Biochemist: The nanobody covers a largely helical surface of the target, a plasmid stabilization system family protein from the Brucella/Ochrobactrum group.

Target sequence: MTPFIRPAAQADLIEIGDYIAIDNPDRALSFIAEFKALIFSAIAVRPDSFPARPDLGEGLRVARHHRYLVFFTHNAERIEVLRILHGARDLQSILN

Starting nanobody: EVQLVESGGGLVQAGGSLRLSCVASGITLDRYYLAWYRQPPGNERDWVATILGDFELYADSVKGRFTVSRDNAKNTLYLQMNSLEPEDTATYYCWDRRHNIWGQGTLVTVSS

The two are predicted to dock like this:
């Protein structure tokens, strides 16, 4: 099952990579690769192993990577990555 | 001299396929961010696909039909375009974001 990365999550990835690249371009490259592995290996293989967050949205689950949270939904046919956000942000406000 | 050169455009029937190439000279293509954009006649330049490290990202309008890839040994970025529609008619540009360099563009025309 191949996850779909929504436009907002794609923008989030670019922003995260840009932020890291200011100080460490090589780390930006490796950090983005770690997100790919999380999404296309861990989430894609075992989406139900990640905590549900129905308080933030129906069907919503979260996977943590360092200070960032990958928000996704999943059903029998597809997985969609909605946002990738820094964990210190007001998640209730941003996601609702 | 640093430049990106797109090729592979042309006239194709709806439902057909084309493979675009973007070859860099004078510089190694950025390992972090490379993109394809397109500009339909009389319209603004629209994002099509991005390679972000090992990540492949696609606009909704092309997801499942287009595939972006790279060959580092050939210093080349590719765009495989399948199931082409008349709405895909545009000049296609490659972009190396780190160096902020665009190619000259290659025209793709999809007839019904």
């Amino acid at each position: 099952m191949t996850p779909f990365i929504r436009p907002a999550a794609q923008a989030d990835l670019i922003e995260i990579g840009d932020y890291i690249a200011i100080d460490n371009p090589d780390r930006a490259l490796s950090f983005i690769a770690e997100f790919k592995a999380l999404i296309f290996s861990a989430i894609a293989v075992r989406p139900d192993s990640f905590p549900a967050r129905p308080d933030l949205g129906e069907g919503l689950r979260v996977a943590r990577h360092h200070r960032y949270l990958v928000f996704f939904t999943h059903n029998a046919e597809r997985i969609e990555v909605l946002r990738i956000l820094h964990g210190a942000r007001d998640l209730q406000s941003i996601l609702n | 001299e640093v430049q990106l050169v797109e090729s592979g455009g042309g006239l194709v029937q709806a439902g057909g396929s084309l493979r675009l190439s973007c070859v860099a000279s004078g510089i190694t293509l950025d390992r972090y961010y490379l993109a394809w954009y397109r500009q339909p006649p009389g319209n603004e330049r629209d994002w099509v696909a991005t390679i972000l490290g090992d990540f492949e990202l696609y606009a909704d309008s092309v997801k499942g039909r287009f595939t972006v890839s790279r060959d580092n040994a050939k210093n080349t970025l590719y765009l495989q375009m399948n199931s082409l529609e008349p709405e895909d008619t545009a000049t296609y540009y490659c972009w190396d974001r780190r160096h902020n360099i665009w190619g000259q563009g290659t025209l793709v025309t999809v007839s019904s």

Structural biologist: That surface mixes hydrophobic and charged side chains. The structures are models, and every effect on binding is judged from a predicted interface, not measured. Numbering is sequential along each chain, not by an antibody scheme.

Biochemist: Take the binder mutations Y32F in CDR1, with D54G and F55V in CDR2.

Structural biologist: Y32 lies against target G17, A28 and L29, and D54 makes a backbone hydrogen bond with target K36. F55 nestles among target I5, L13, I32, F35, K36, I39 and F40. Predicted binding is far weaker, with no reliable placement. Valine may underfill that hydrophobic patch, but the mutations cannot be separated.

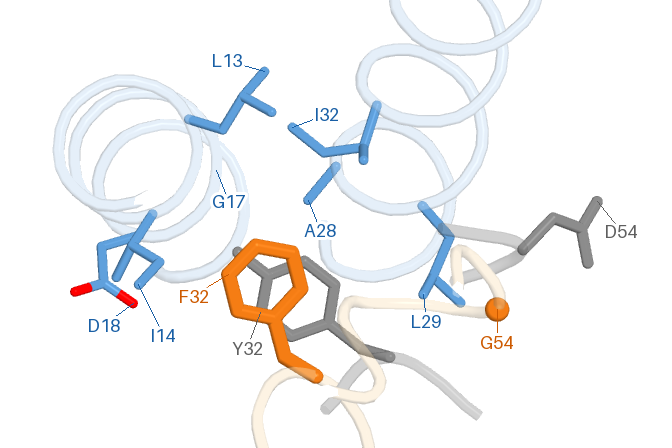
Y32F and D54G near target G17, A28 and L29, with old side chains gray, new ones orange and target residues blue. In every panel, a dashed line is a polar contact in that particular model; the text goes by what most predictions agree on, which may be fewer bonds.

Biochemist: What about F55Y alone?

Structural biologist: It adds a hydroxyl to the ring in that patch, and is expected to hurt badly. The complex becomes uncertain, perhaps because the hydroxyl lacks room or a polar partner.

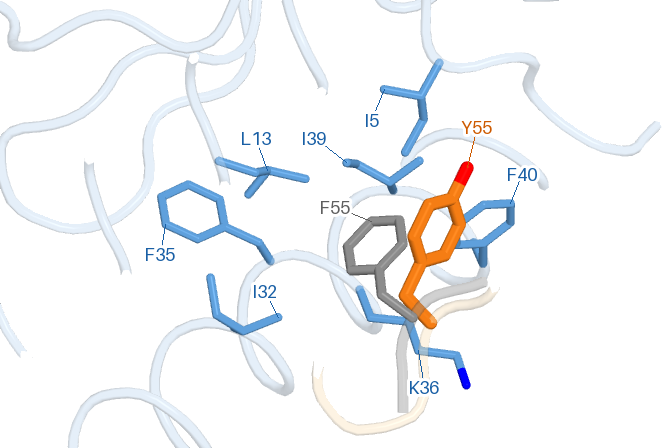
F55Y among target L13, I32, F35 and F40.

Biochemist: And R97L, in CDR3?

Structural biologist: R97 touches target I14 and forms a salt bridge with target D18. Predicted binding is weaker. No dependable pose emerges, plausibly because leucine cannot pair with the acid.

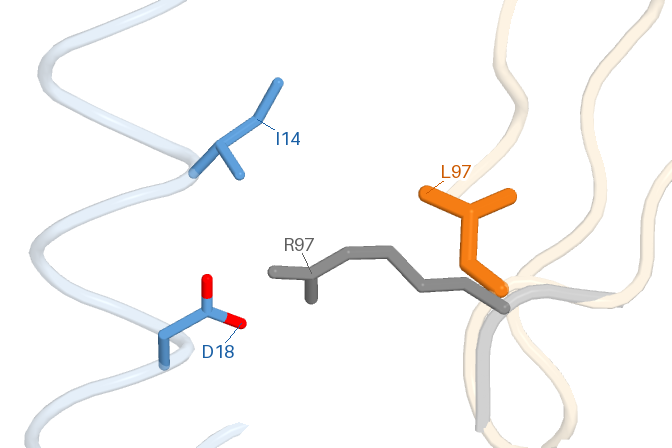
R97L overlaid on the earlier pose, beside target I14 and D18.

Biochemist: How does L57M fare in CDR2?

Structural biologist: L57 rests on target I5 and Q10. Predicted binding is essentially unchanged, so the starting design remains the incumbent. Methionine keeps only Q10, suggesting the I5 contact matters little here.

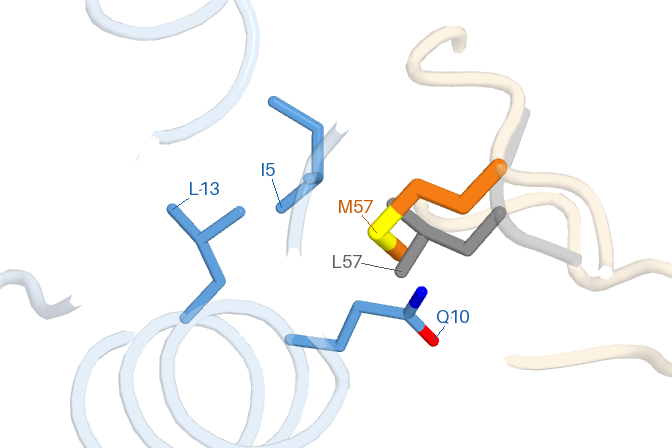
L57M near target I5, Q10 and L13.

Biochemist: Suppose Y32R comes with L57I.

Structural biologist: Y32 covers target G17, A28 and L29, while L57 meets I5 and Q10. The pair is predicted to diminish binding, leaving the docking unclear. Charge may suit that nonpolar spot poorly, though isoleucine's branching could also be responsible.

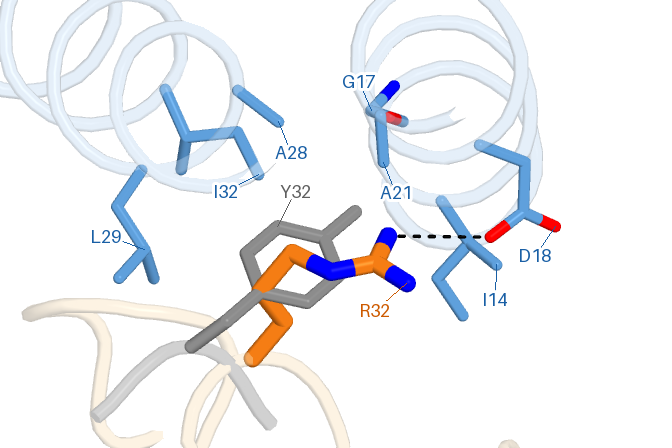
Y32R near target G17, A28 and L29.

Biochemist: What does F55L do?

Structural biologist: It replaces the ring in the patch around target L13, I32 and F35. This is expected to help, and the candidate becomes the incumbent. Leucine touches target I32 and K36, while binder W47 loses Q10 and L57 loses I5. It stays hydrophobic, but these reduced contacts do not explain the gain.

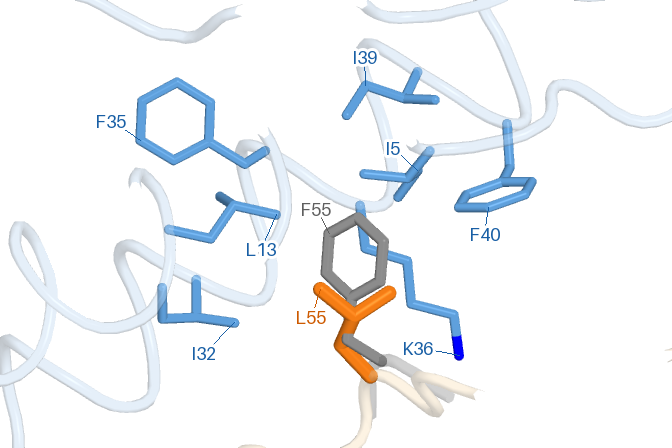
F55L among target L13, I32, K36 and F40.

Biochemist: On that background, D54S with R97F?

Structural biologist: D54 has the backbone bond to target K36, and R97 the bridge to D18. Predicted binding is much weaker, and the nanobody has no clear position. Losing the bridge is a plausible cause, with the role of D54S unresolved.

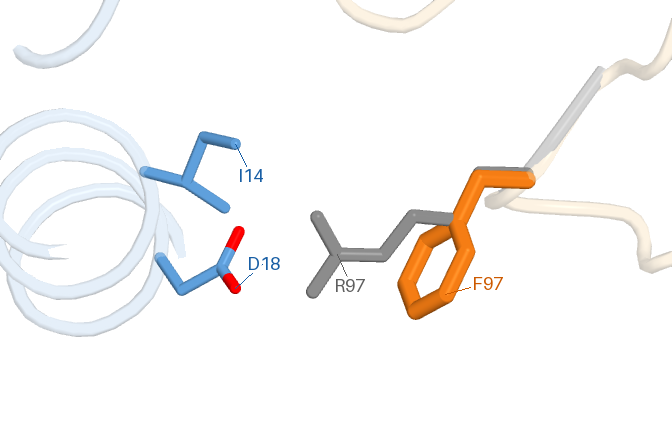
R97F overlaid on the earlier pose, near target I14 and D18.

Biochemist: How about Y33S, L57P and Y58F?

Structural biologist: Y33 in CDR1 leans on target I14, L57 meets Q10, and Y58 just grazes Q10. Together they are expected to hurt greatly. With no trustworthy pose, I can only suggest that serine removes packing or proline distorts the backbone.

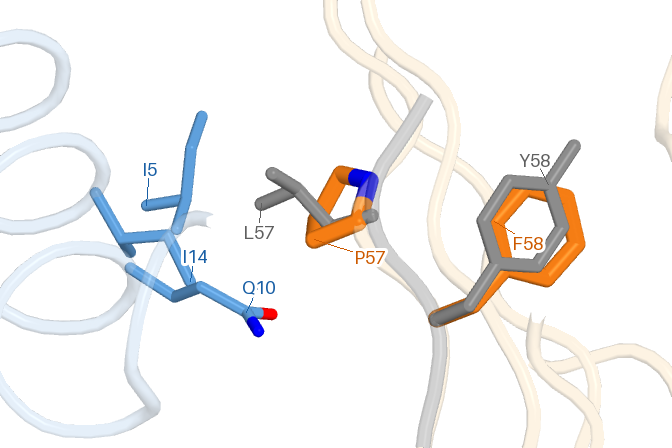
L57P and Y58F overlaid on the earlier pose, near target I5, Q10 and I14.

Biochemist: And trimming CDR2 with L52V?

Structural biologist: L52 contacts target L13, I14 and I32. Predicted binding stays about level, and the incumbent stands. Valine retains I14 and I32, which apparently suffices.

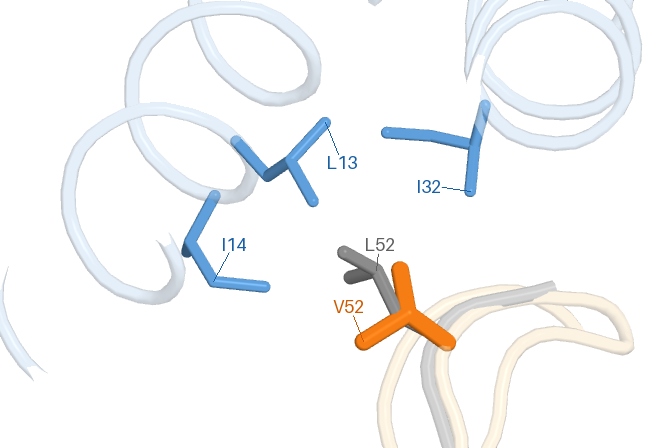
L52V against target L13, I14 and I32.

Biochemist: What happens with L55K?

Structural biologist: L55 sits against target I32 and K36. The mutation is predicted to diminish binding sharply, without a credible arrangement. Lysine would probably bring positive charge into a greasy patch beside another lysine.

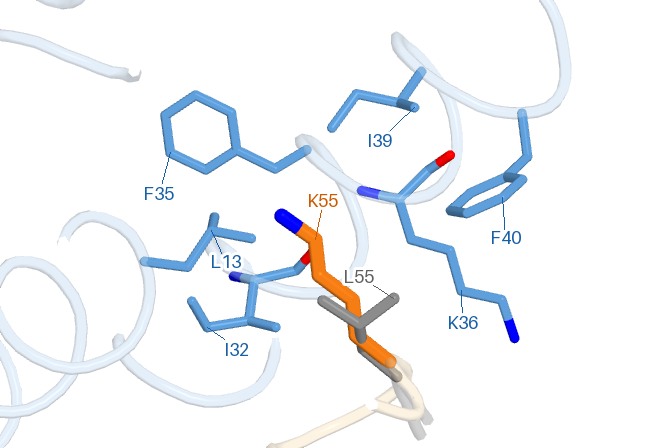
L55K overlaid on the earlier pose, near target I32, F35 and K36.

Biochemist: Consider L57F with R97Y.

Structural biologist: L57 touches target Q10, and R97 pairs with D18. Predicted binding is far weaker, and the pose is unresolved. Tyrosine cannot supply the salt bridge, although this candidate alone cannot assign blame.

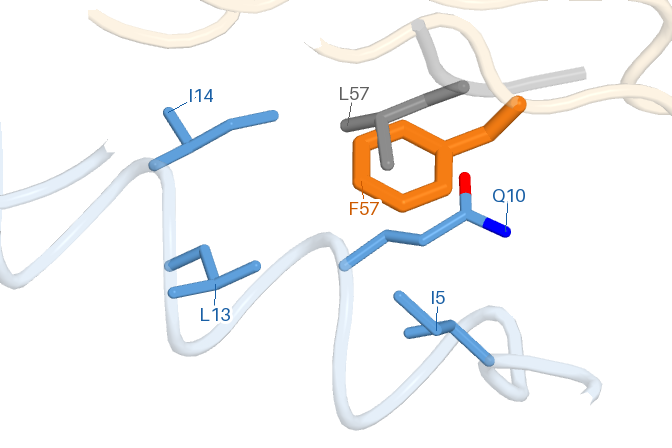
L57F near target I5, Q10 and I14.

Biochemist: And L57F with Y32L?

Structural biologist: L57 again starts on target Q10. Y32 contacts target G17, A28 and L29 and hydrogen-bonds to the backbone of I14 and D18. The pair is predicted to boost binding greatly, giving a new incumbent. L32 keeps G17 and A28, F57 reaches I5 as well as Q10, and binder R31 gains target L29. Better nonpolar fit may outweigh the lost hydrogen bonds, though neither mutation earns individual credit. R97Y now looks the likelier problem in the previous candidate.

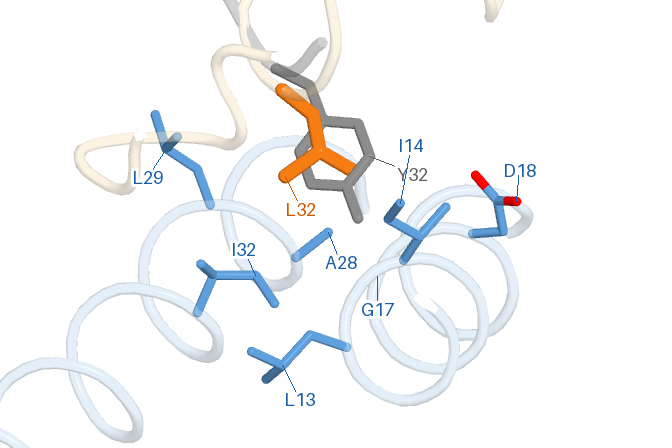
Y32L near target G17, A28 and L29.

Biochemist: From there, F57L with R97P?

Structural biologist: F57 lies on target I5 and Q10, and R97 bridges to D18. This is expected to hurt considerably. Leucine keeps both contacts, but proline only touches I14, and binder L52 loses I14. Binder W47, T50 and D60 gain contacts with target F4, Q10 and R78 respectively, which seemingly cannot offset the missing bridge or ring.

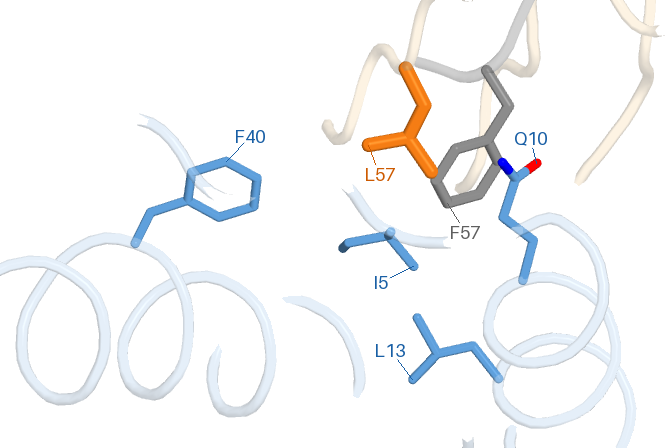
F57L near target I5, Q10 and L13.

Biochemist: What of L32K, F57I and R97V?

Structural biologist: L32 covers target G17 and A28, F57 meets I5 and Q10, and R97 holds D18. Predicted binding is much weaker, with no settled pose. Added charge at a nonpolar spot, the lost ring and the lost bridge could each contribute.

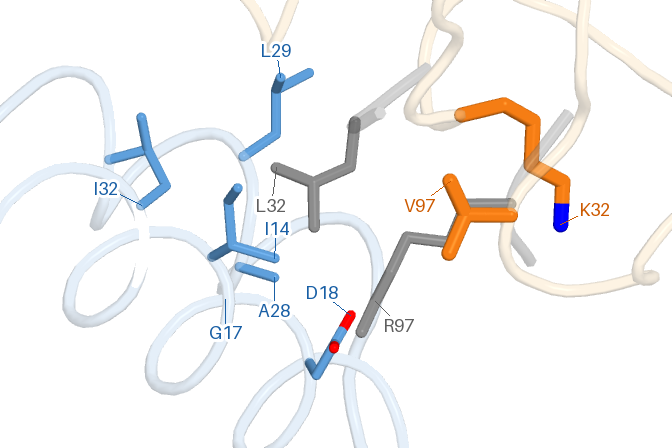
L32K and R97V overlaid on the earlier pose, near target G17, D18 and A28.

Biochemist: Take D30S, Y33H and L55F.

Structural biologist: D30 in CDR1 has no consistent target contact, Y33 rests on target I14, and L55 touches I32, K36 and F40. Predicted binding is stronger, so this becomes the incumbent. S30 still lacks a steady partner, H33 hydrogen-bonds to target D18, and F55 contacts I5, L13, I32 and K36. Binder L32 gains target I32, F57 trades I5 for I14, and R31 loses a salt bridge to target D26. The new hydrogen bond may help, but the gain belongs to the set, especially since leucine earlier outdid phenylalanine at 55.

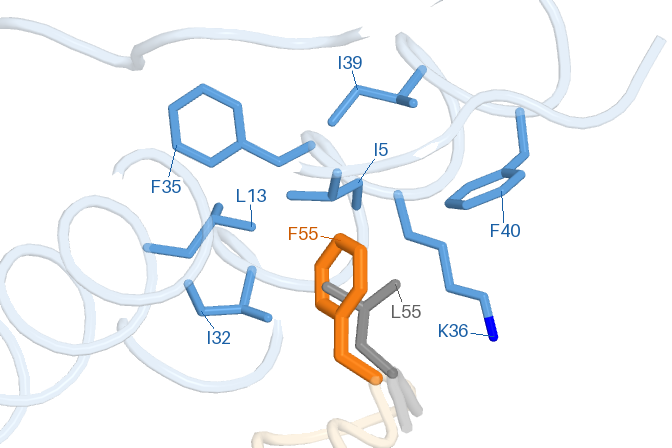
L55F among target I5, L13, I32 and K36.

Biochemist: What about H33R?

Structural biologist: H33 has that hydrogen bond to target D18. The mutation is predicted to diminish binding severely. Arginine does form a salt bridge with D18, while binder L32 loses target L29. Perhaps the long side chain disturbs nearby packing, or crowds a second positive charge beside binder R97.

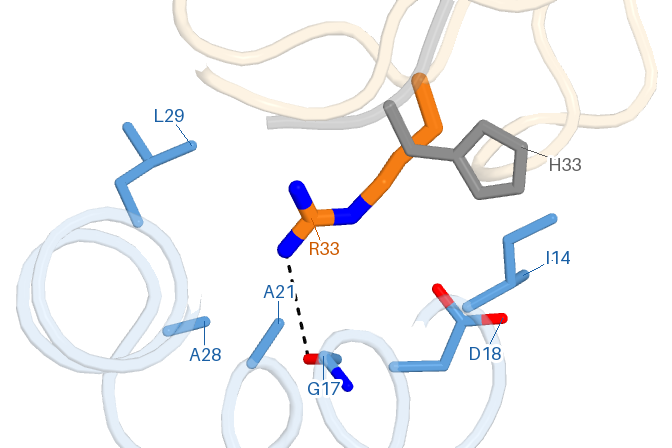
H33R near target I14, D18 and L29.

Biochemist: And F57M?

Structural biologist: F57 lies against target Q10 and I14. This is expected to hurt substantially. Methionine keeps both, and binder T50, F55 and Y58 gain contacts, but L32 loses target I32 and D54 stops pressing against K36. Methionine matched leucine earlier, so the rigid ring may seat the nanobody better than either.

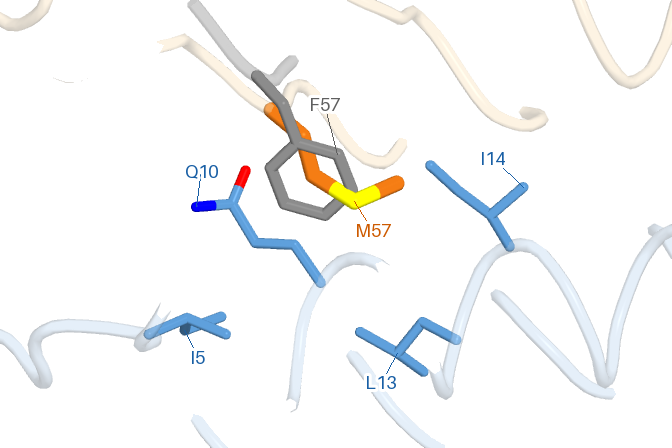
F57M near target Q10 and I14.

Biochemist: Which design comes out best?

Structural biologist: The incumbent carrying D30S, Y32L, Y33H and L57F, with position 55 back to phenylalanine. Its predicted binding is far stronger than the start's, and its interface is confidently modelled.

Final nanobody: EVQLVESGGGLVQAGGSLRLSCVASGITLSRLHLAWYRQPPGNERDWVATILGDFEFYADSVKGRFTVSRDNAKNTLYLQMNSLEPEDTATYYCWDRRHNIWGQGTLVTVSS

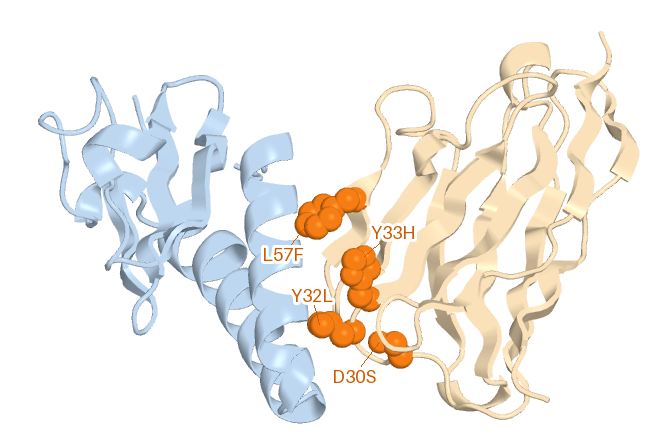
The final complex, with the target pale blue, the binder pale orange and side chains differing from the start as orange spheres.

Biochemist: So what does this target want?

Structural biologist: The predictions favor hydrophobic packing alongside polar partners for target D18. On the binder, that means leucine at 32 over target G17, A28 and L29, leucine or valine at 52 against I14 and I32, phenylalanine or leucine at 55 against I32 and K36, and phenylalanine at 57 over Q10 and I14. Binder R97 and H33 engage D18, and every candidate replacing R97 has weaker predicted binding. Binder R31, D54 and R98 also touch the target but are not tested individually. The predictions argue against tyrosine or lysine at 55, arginine at 33, methionine replacing the ring at 57 and, less certainly, positive charge at 32.